# Fitting a nanobody to ribosomal RNA small subunit methyltransferase E

A surface that mixes lysines, polar side chains and scattered hydrophobic groups poses an awkward problem: a binder must cover the greasy parts without stripping water from charges it cannot pair. Here that surface belongs to ribosomal RNA small subunit methyltransferase E from Alphaproteobacteria, and the binder is a nanobody. All structures and outcomes below are computed, and none comes from an assay.

Target sequence: MSYKNIPRLYINKALKSDLEILLEVKDTHYLRNVLRLKDKNILRVFNGVDGEWEALILDRFCKKIKCVKKNKEQSFTEGPCLYFSLIKGHNLRWLLEKATELGVKELQPIITDRVNIRSFNYQKAVTHLKESSQVSERLDLPKLYQLKTLKEALLELKNKSQKAIFCNESRNDVYLSNYLTNNFSKKISFIVGPEGGFSDKEIKFIKAQPNIQSVKIHDRILRAETAVVLIISIYKNFLITESKVN

Starting nanobody: QVQLQESGGGLVQAGGSLRLSCAASGRTFERLDMGWFRQAPGKEREFVTAIYGITDYTNYADSVKGRFTISRDNAKNTAYLQMNSLKPEDTAVYYCAGGLGGIEELEEGFAYWGQGTQVTVSS

Predicted starting complex, target first:
């Protein structure tokens, strides 16, 4: 839970002094019924571009707010891009919430050979990203890309000239933290598989890519969503404690 | 405050080309996701294309793939939409959009909008 007493709401509209904003029904429901706010109550609003603003609720049904003043300048989350295979819905929600809280920058859902689910509900995912951003004091949402096949995703990653780290369970791979000691970069992507792992064909394909480094992350087999938390935590620890990369 | 202004619209014959420009004011252009949406008469506004953040990742609606190209020039604070092989069904008001929300293809990912520029493709 945030240490702040004033609740936060993401609004996909420009924010400026004295601007009045008519809220969508889902937001009025959240303010009224979940947060139990009413007219003359204050909330914090942000949109990922204009910083964080204090806003006044203008009516007892929370239908309209007024931006009063900016309390924080816009900041941008520094963090990794996470390529993740589709997983079961309740585990996906948890993964998205924790990745957001831990400071993931970009989320690329992928389809791999062993996924159980081959479709992706963007509206539900966006809702989870908004909720986690609102409670985690972050001033932006993670980017959420369209679902791609593994091949499409790797081609695009290669075209961006970015290093990617393949999180595999191979006993011959170096540990992630050892790799990052000499190879840390602010432009690293991580690739995590589904509950059933990657197929042999997929592993061969990934390892053939010159911009991809295979690592192991733990001495135990981890669930996909747990692996995501560990990976982002290790990366963020390097980012926070190491201002330079050789 | 980010402000967006489109230009380059007009009348063109089918099979022709147009280049739209979107000039942005403000200091954060290179960090903005820049997108183009269009609205034909009587229809809802639809996603056309976007170029995202520092990585310059691009995405295109299926209806324009291979014909339209998005690019950006950070030195000029301008995004471009090159439209080739235009068809009458491309006739619409084209809107430039900017944001950092990261919600691909959805209007919810974009906080700033231009006023629109008319593109008319005659048969």
């Amino acid at each position: 839970m945030s240490y702040k007493n004033i609740p936060r709401l993401y609004i996909n509209k420009a924010l400026k002094s004295d601007l009045e904003i008519l809220l969508e029904v889902k937001d009025t429901h959240y303010l009224r019924n979940v947060l139990r706010l009413k007219d003359k109550n204050i909330l914090r609003v942000f949109n990922g571009v204009d910083g964080e603003w204090e806003a006044l609720i203008l009516d007892r049904f929370c239908k309209k707010i007024k931006c009063v003043k900016k309390n924080k300048e816009q900041s941008f989350t520094e963090g990794p891009c996470l390529y993740f295979s589709l997983i079961k819905g309740h585990n996906l929600r948890w993964l998205l919430e924790k990745a957001t809280e831990l400071g993931v920058k970009e989320l690329q859902p992928i389809i791999t050979d062993r996924v159980n689910i081959r479709s992706f509900n963007y509206q539900k995912a966006v809702t989870h990203l908004k909720e986690s951003s609102q409670v985690s004091e972050r001033l932006d949402l993670p980017k959420l890309y369209q679902l791609k096949t593994l091949k499409e995703a790797l081609l695009e990653l290669k075209n961006k000239s970015q290093k990617a780290i393949f999180c595999n369970e191979s006993r011959n791979d170096v540990y992630l933290s050892n790799y990052l000691t000499n190879n840390f970069s602010k432009k690293i992507s991580f690739i995590v598989g589904p509950e059933g792992g990657f197929s042999d064909k997929e592993i061969k394909f990934i390892k053939a890519q010159p911009n991809i480094q295979s690592v192991k992350i733990h001495d135990r087999i981890l669930r996909a969503e747990t692996a995501v938390v560990l990976i982002i935590s290790i990366y963020k620890n390097f980012l926070i404690t190491e201002s330079k990369v050789n | 405050q980010v402000q967006l202004q489109e230009s380059g619209g007009g009348l063109v014959q089918a099979g022709g080309s147009l280049r739209l420009s979107c000039a942005a004011s403000g200091r954060t252009f290179e960090r903005l996701d820049m997108g183009w949406f269009r609205q034909a008469p009587g229809k809802e506004r639809e996603f056309v294309t976007a170029i995202y953040g520092i990585t310059d990742y691009t995405n295109y609606a299926d209806s324009v793939k291979g014909r339209f190209t998005i690019s950006r020039d950070n030195a000029k604070n301008t995004a471009y939409l090159q439209m080739n092989s235009l068809k009458p069904e491309d006739t619409a008001v084209y809107y430039c959009a900017g944001g950092l929300g990261g919600i691909e293809e959805l209007e919810e990912g974009f906080a700033y909008w231009g006023q629109g520029t008319q593109v008319t493709v005659s048969s």

Numbering is sequential along each chain, without an antibody scheme. Each design makes one edit to the parent, the best nanobody so far. The starting nanobody has no reliably predicted position on the target.

## Design 1: Leu32 to Asn

Changing Leu32 to Asn in CDR1 is predicted to be deleterious. A hydrophobic side chain becomes a small amide, but neither version docks convincingly, so contacts cannot explain the drop.

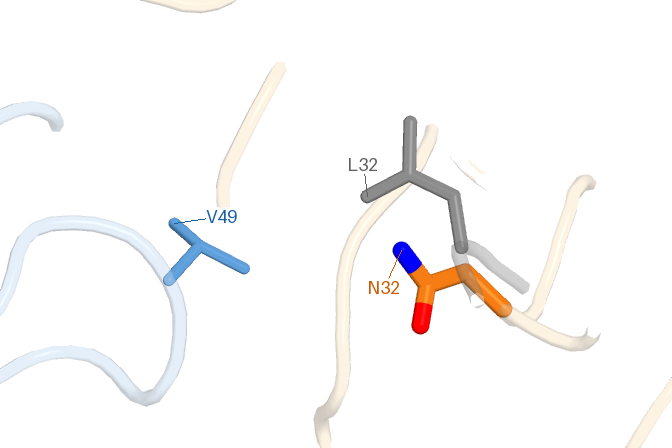
Leu32 to Asn near target Val49, with the old side chain gray, the new one orange and target residues blue. Each close-up shows one of several predicted models, with close polar atoms joined by dashes; some don't hold up in repeat predictions, and the text doesn't count them.

## Design 2: Phe110 to Glu

With Phe110 to Glu in CDR3, the design ranks lower. The binding mode remains uncertain. Replacing an aromatic ring with a charge might disturb the loop itself, though that is conjecture.

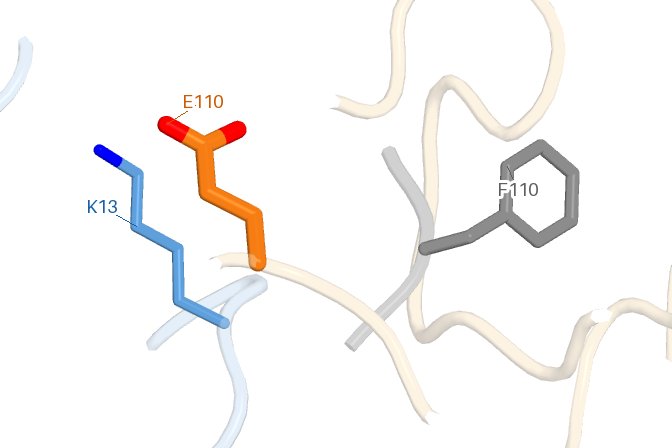
Phe110 to Glu near target Lys13, with the old binder laid onto the new pose.

## Design 3: Asp33 to Ile

Asp33 to Ile, in CDR1, is expected to hurt. It removes a negative charge, but without a trustworthy complex on either side, no lost interaction can be identified.

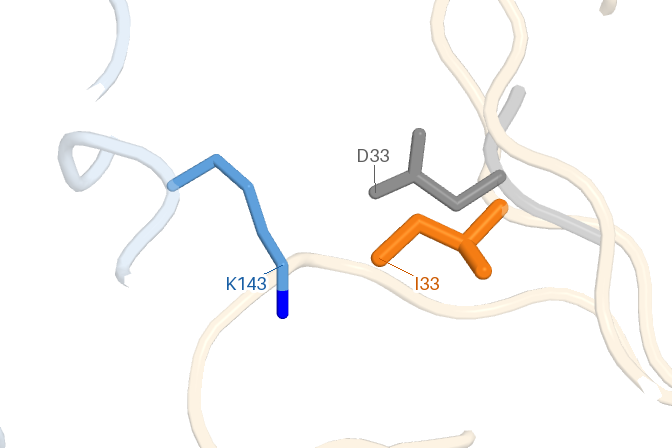
Asp33 to Ile, shown with target Lys143.

## Design 4: Glu108 to Trp

Predicted binding is weaker for Glu108 to Trp in CDR3. The large indole offers plenty of hydrophobic surface, yet the nanobody still finds no definite placement. The starting sequence remains the parent.

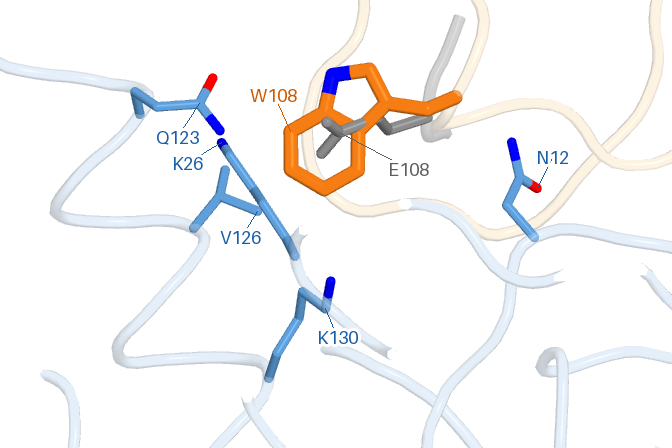
Glu108 to Trp amid target Asn12, Lys26, Gln123, Val126 and Lys130.

## Design 5: Ala111 to Met

Ala111 to Met in CDR3 is expected to enhance affinity greatly. The complex is now well defined, with Met111 lying against the target's Asn12, Lys13, Asn47 and Val49. A long, flexible, uncharged side chain can plausibly mold itself to these loops where a methyl group falls short. This design becomes the parent.

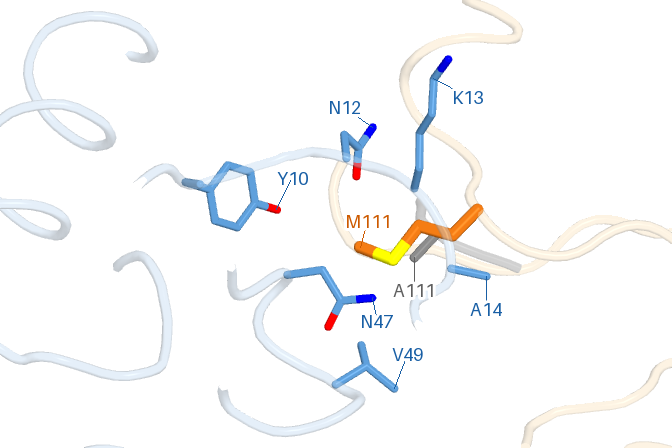
Ala111 to Met among target Tyr10, Asn12, Lys13, Ala14, Asn47 and Val49.

## Design 6: Tyr112 to Phe

Tyr112 to Phe in CDR3 ranks far lower. In the parent, the tyrosine rests on target Ala14 and Val49 and hydrogen-bonds to Asp50. Phenylalanine keeps the ring, yet the pose becomes unreliable, which points to the missing hydroxyl as an important polar anchor.

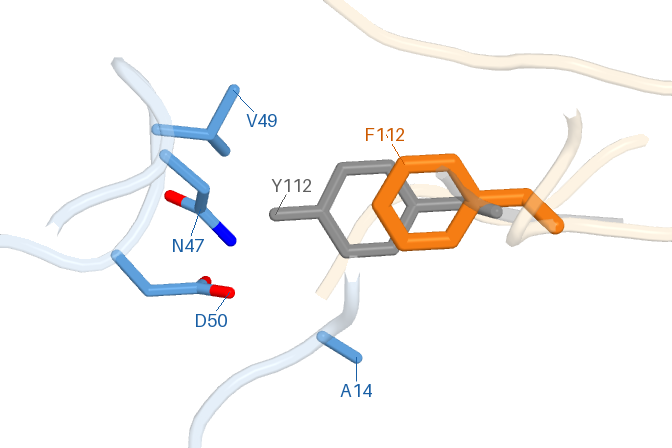
Tyr112 to Phe beside target Ala14, Asn47, Val49 and Asp50.

## Design 7: Leu100 to Ile

For Leu100 to Ile in CDR3, predicted binding is much weaker. Leucine sits against target Gly48 and Val49, whereas its isomer leaves no dependable complex. Shape is the likely issue, since isoleucine branches next to the backbone and may not fit the same space.

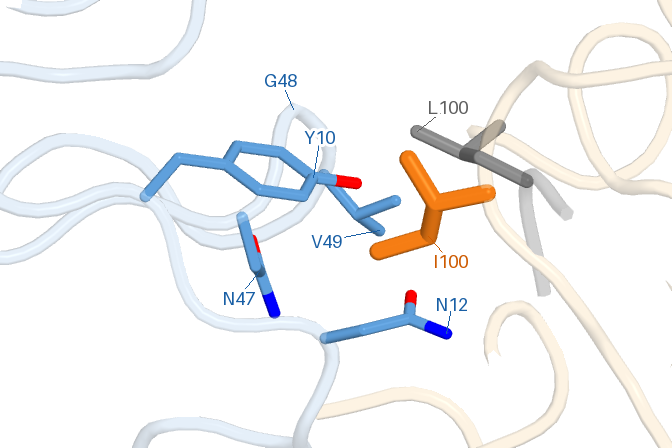
Leu100 to Ile, laid onto the parent's pose, with target Tyr10, Asn12, Asn47, Gly48 and Val49.

## Design 8: Leu32 to Asn

On the Met111 parent, Leu32 to Asn is predicted to be strongly deleterious. Leu32 only grazes target Val49, which hardly explains why the docking becomes uncertain. Since the edit also ranks lower in design 1, the leucine may be supporting the nanobody's own loops.

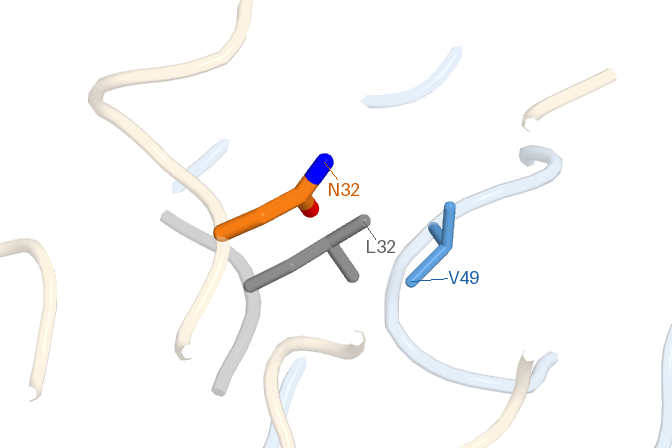
Leu32 to Asn in the Met111 background, near target Val49.

## Design 9: Ile103 to Tyr

Ile103 to Tyr in CDR3 is predicted to be roughly neutral. The isoleucine's backbone hydrogen bond to target Gln146 gives way to contact between the tyrosine and target Tyr122. Gain and loss may simply cancel, and the parent keeps Ile103.

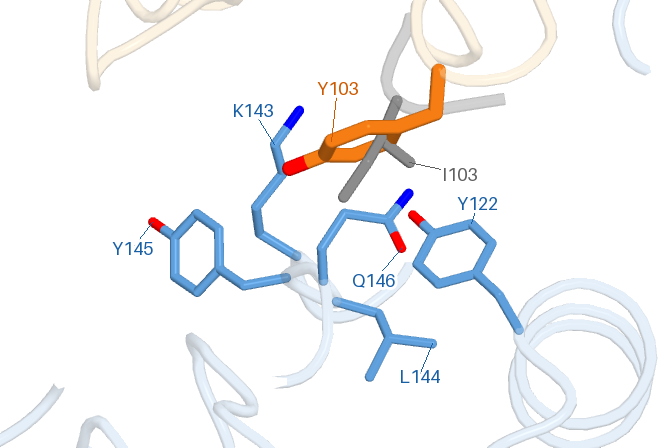
Ile103 to Tyr with target Tyr122, Lys143, Leu144, Tyr145 and Gln146.

## Design 10: Asp33 to Gln

Asp33 to Gln is expected to reduce affinity sharply. The parent's aspartate forms a salt bridge with target Lys143, and with the neutral amide the nanobody loses its clear placement. Both Gln and the earlier Ile rank below Asp, suggesting that the charge matters and polarity alone is insufficient.

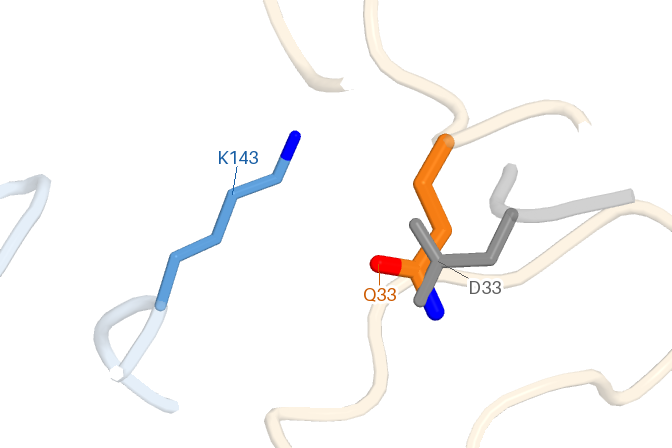
Asp33 to Gln, shown with target Lys143.

## Design 11: Gly109 to Asp

The CDR3 edit Gly109 to Asp ranks much lower. Glycine just brushes target Asn12, and the aspartate variant has no settled binding mode. There may be no room for a charged side chain, or the loop may need backbone angles that favor glycine.

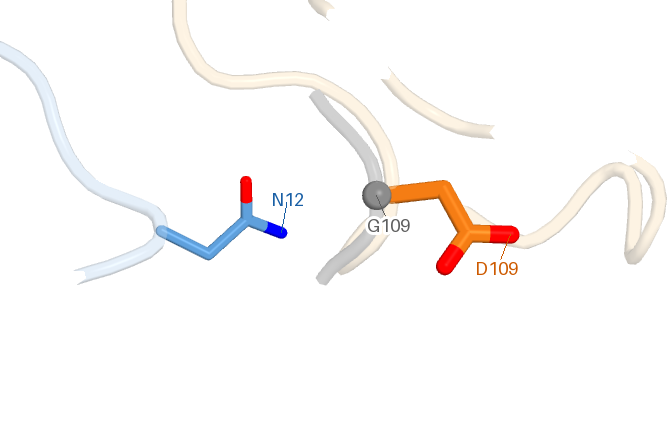
Gly109 to Asp next to target Asn12.

## Design 12: Leu100 to Gln

Leu100 to Gln is expected to hurt. Glutamine preserves the contacts with target Gly48 and Val49 and adds a hydrogen bond to Lys143. Elsewhere, however, binder Thr55 loses its contact with target Tyr145 and its backbone hydrogen bond to Lys160.

Like leucine, glutamine is unbranched at the beta carbon, which may be why it fares better than isoleucine. Its new bond apparently does not repay the lost hydrophobicity and Thr55 contacts.

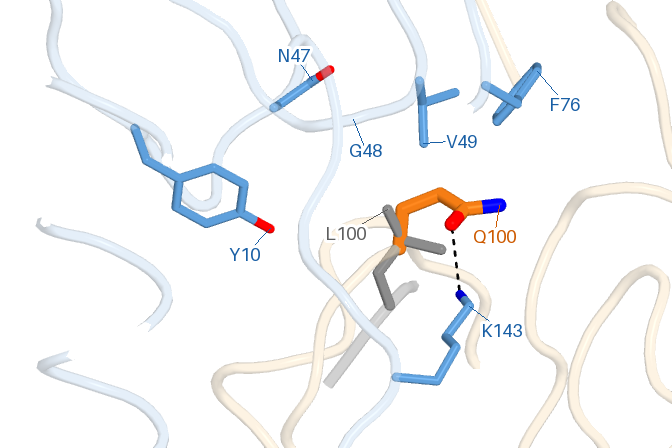
Leu100 to Gln with target Tyr10, Asn47, Gly48, Val49, Phe76 and Lys143.

## Design 13: Glu104 to Arg

Predicted binding is far weaker with Glu104 to Arg in CDR3. Glutamate leans on target Tyr122, while the arginine variant cannot be placed with confidence. No salt bridge is lost, but a longer, positive side chain may suit this lysine-bearing helix poorly.

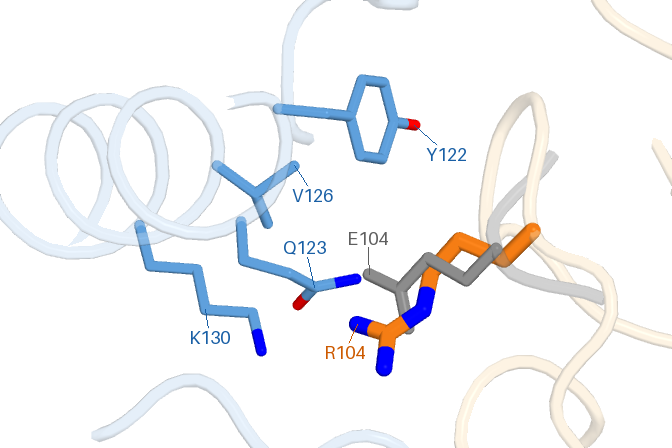
Glu104 to Arg, laid onto the parent's pose, with target Tyr122, Gln123, Val126 and Lys130.

## Design 14: Glu108 to Ile

Glu108 to Ile is predicted to be highly deleterious. Glu108 hydrogen-bonds through its backbone to target Asn12, and after the edit the complex is poorly defined. Isoleucine has the same backbone groups, so the effect is probably indirect. Given the Trp result too, hydrophobic replacements may disturb the loop's shape or solvation.

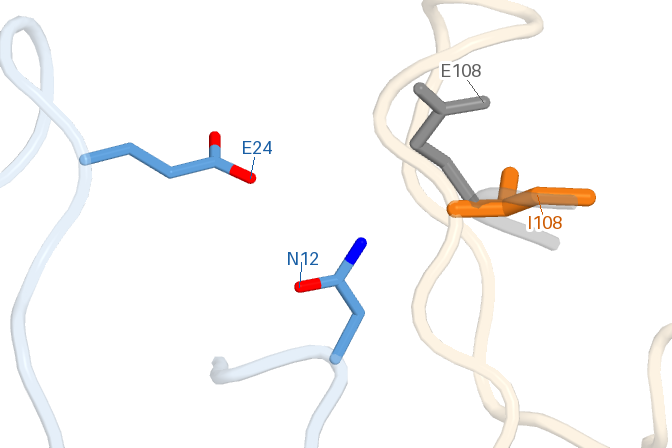
Glu108 to Ile with target Asn12 and Glu24.

## Design 15: Ile54 to Leu

Ile54 to Leu in CDR2 is predicted to be beneficial. Isoleucine makes only glancing contact with target Lys105 and Glu106, while leucine nestles against both. Moving the branch outward probably lets it reach the aliphatic stems of these charged residues.

Binder Tyr112 also gains packing against target Asp50, although Thr55 loses its backbone bond to target Lys160 and Met111 leaves target Val49. The edit is carried forward.

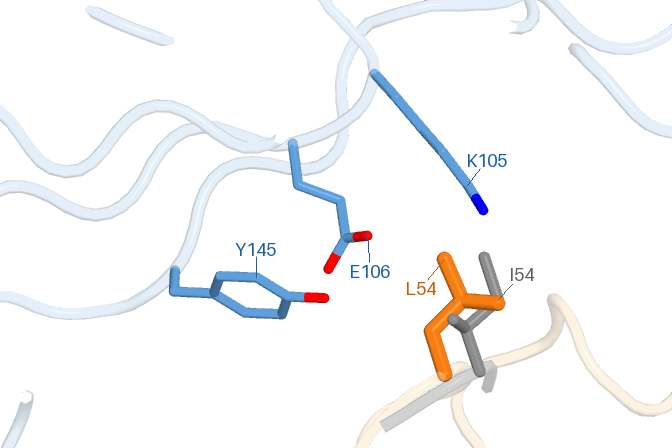
Ile54 to Leu beside target Lys105, Glu106 and Tyr145.

## Design 16: Gly101 to Leu

With Gly101 to Leu in CDR3, predicted binding is stronger. Glycine merely skims target Tyr122, whereas leucine contacts Asn12 and Val126, apparently filling space between a loop and a helix.

Nearby, binder Leu100 gains a backbone hydrogen bond to target Lys143, and Ile103 settles against target Tyr122 and Tyr145. These gains seem to outweigh the lost contact between binder Tyr52 and target Lys143, and the edit is kept.

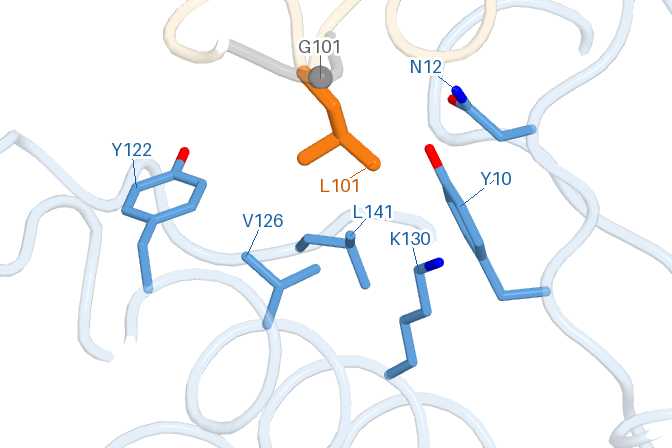
Gly101 to Leu among target Tyr10, Asn12, Tyr122, Val126, Lys130 and Leu141.

## What this target wants

The best design overall is design 16, combining Ala111 to Met, Ile54 to Leu and Gly101 to Leu. It ranks far above the start and has a confidently predicted interface.

Final nanobody: QVQLQESGGGLVQAGGSLRLSCAASGRTFERLDMGWFRQAPGKEREFVTAIYGLTDYTNYADSVKGRFTISRDNAKNTAYLQMNSLKPEDTAVYYCAGGLLGIEELEEGFMYWGQGTQVTVSS

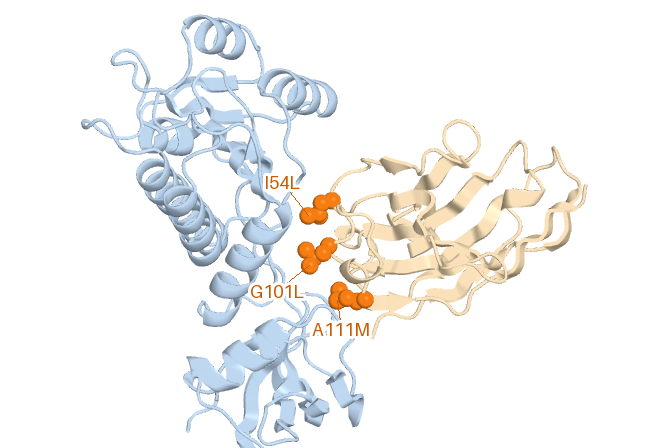
The final complex, with the target pale blue, the binder pale orange and side chains that differ from the start as orange spheres.

The predictions favor an interface carried mainly by CDR3, with nonpolar side chains of the proper shape. Met111 and Leu100 cover the target's loops around Asn12 and Val49, and Leu101 reaches its Val126. From CDR2, Leu54 meets target Lys105 and Glu106. Position 103 accepts Ile or Tyr, at least on the parent tested.

They also favor specific polar partners: an acid at binder position 33 for target Lys143, and tyrosine at 112, which in the final model hydrogen-bonds to target Asn47 and Asp50. Leu32, Glu104, Glu108, Gly109 and Phe110 each outrank the replacements tried, though for less certain reasons.

The predictions argue against beta-branched isoleucine at 54 or 100, neutralizing Asp33, removing the Tyr112 hydroxyl, reversing the charge at 104 and putting hydrophobic bulk at 108.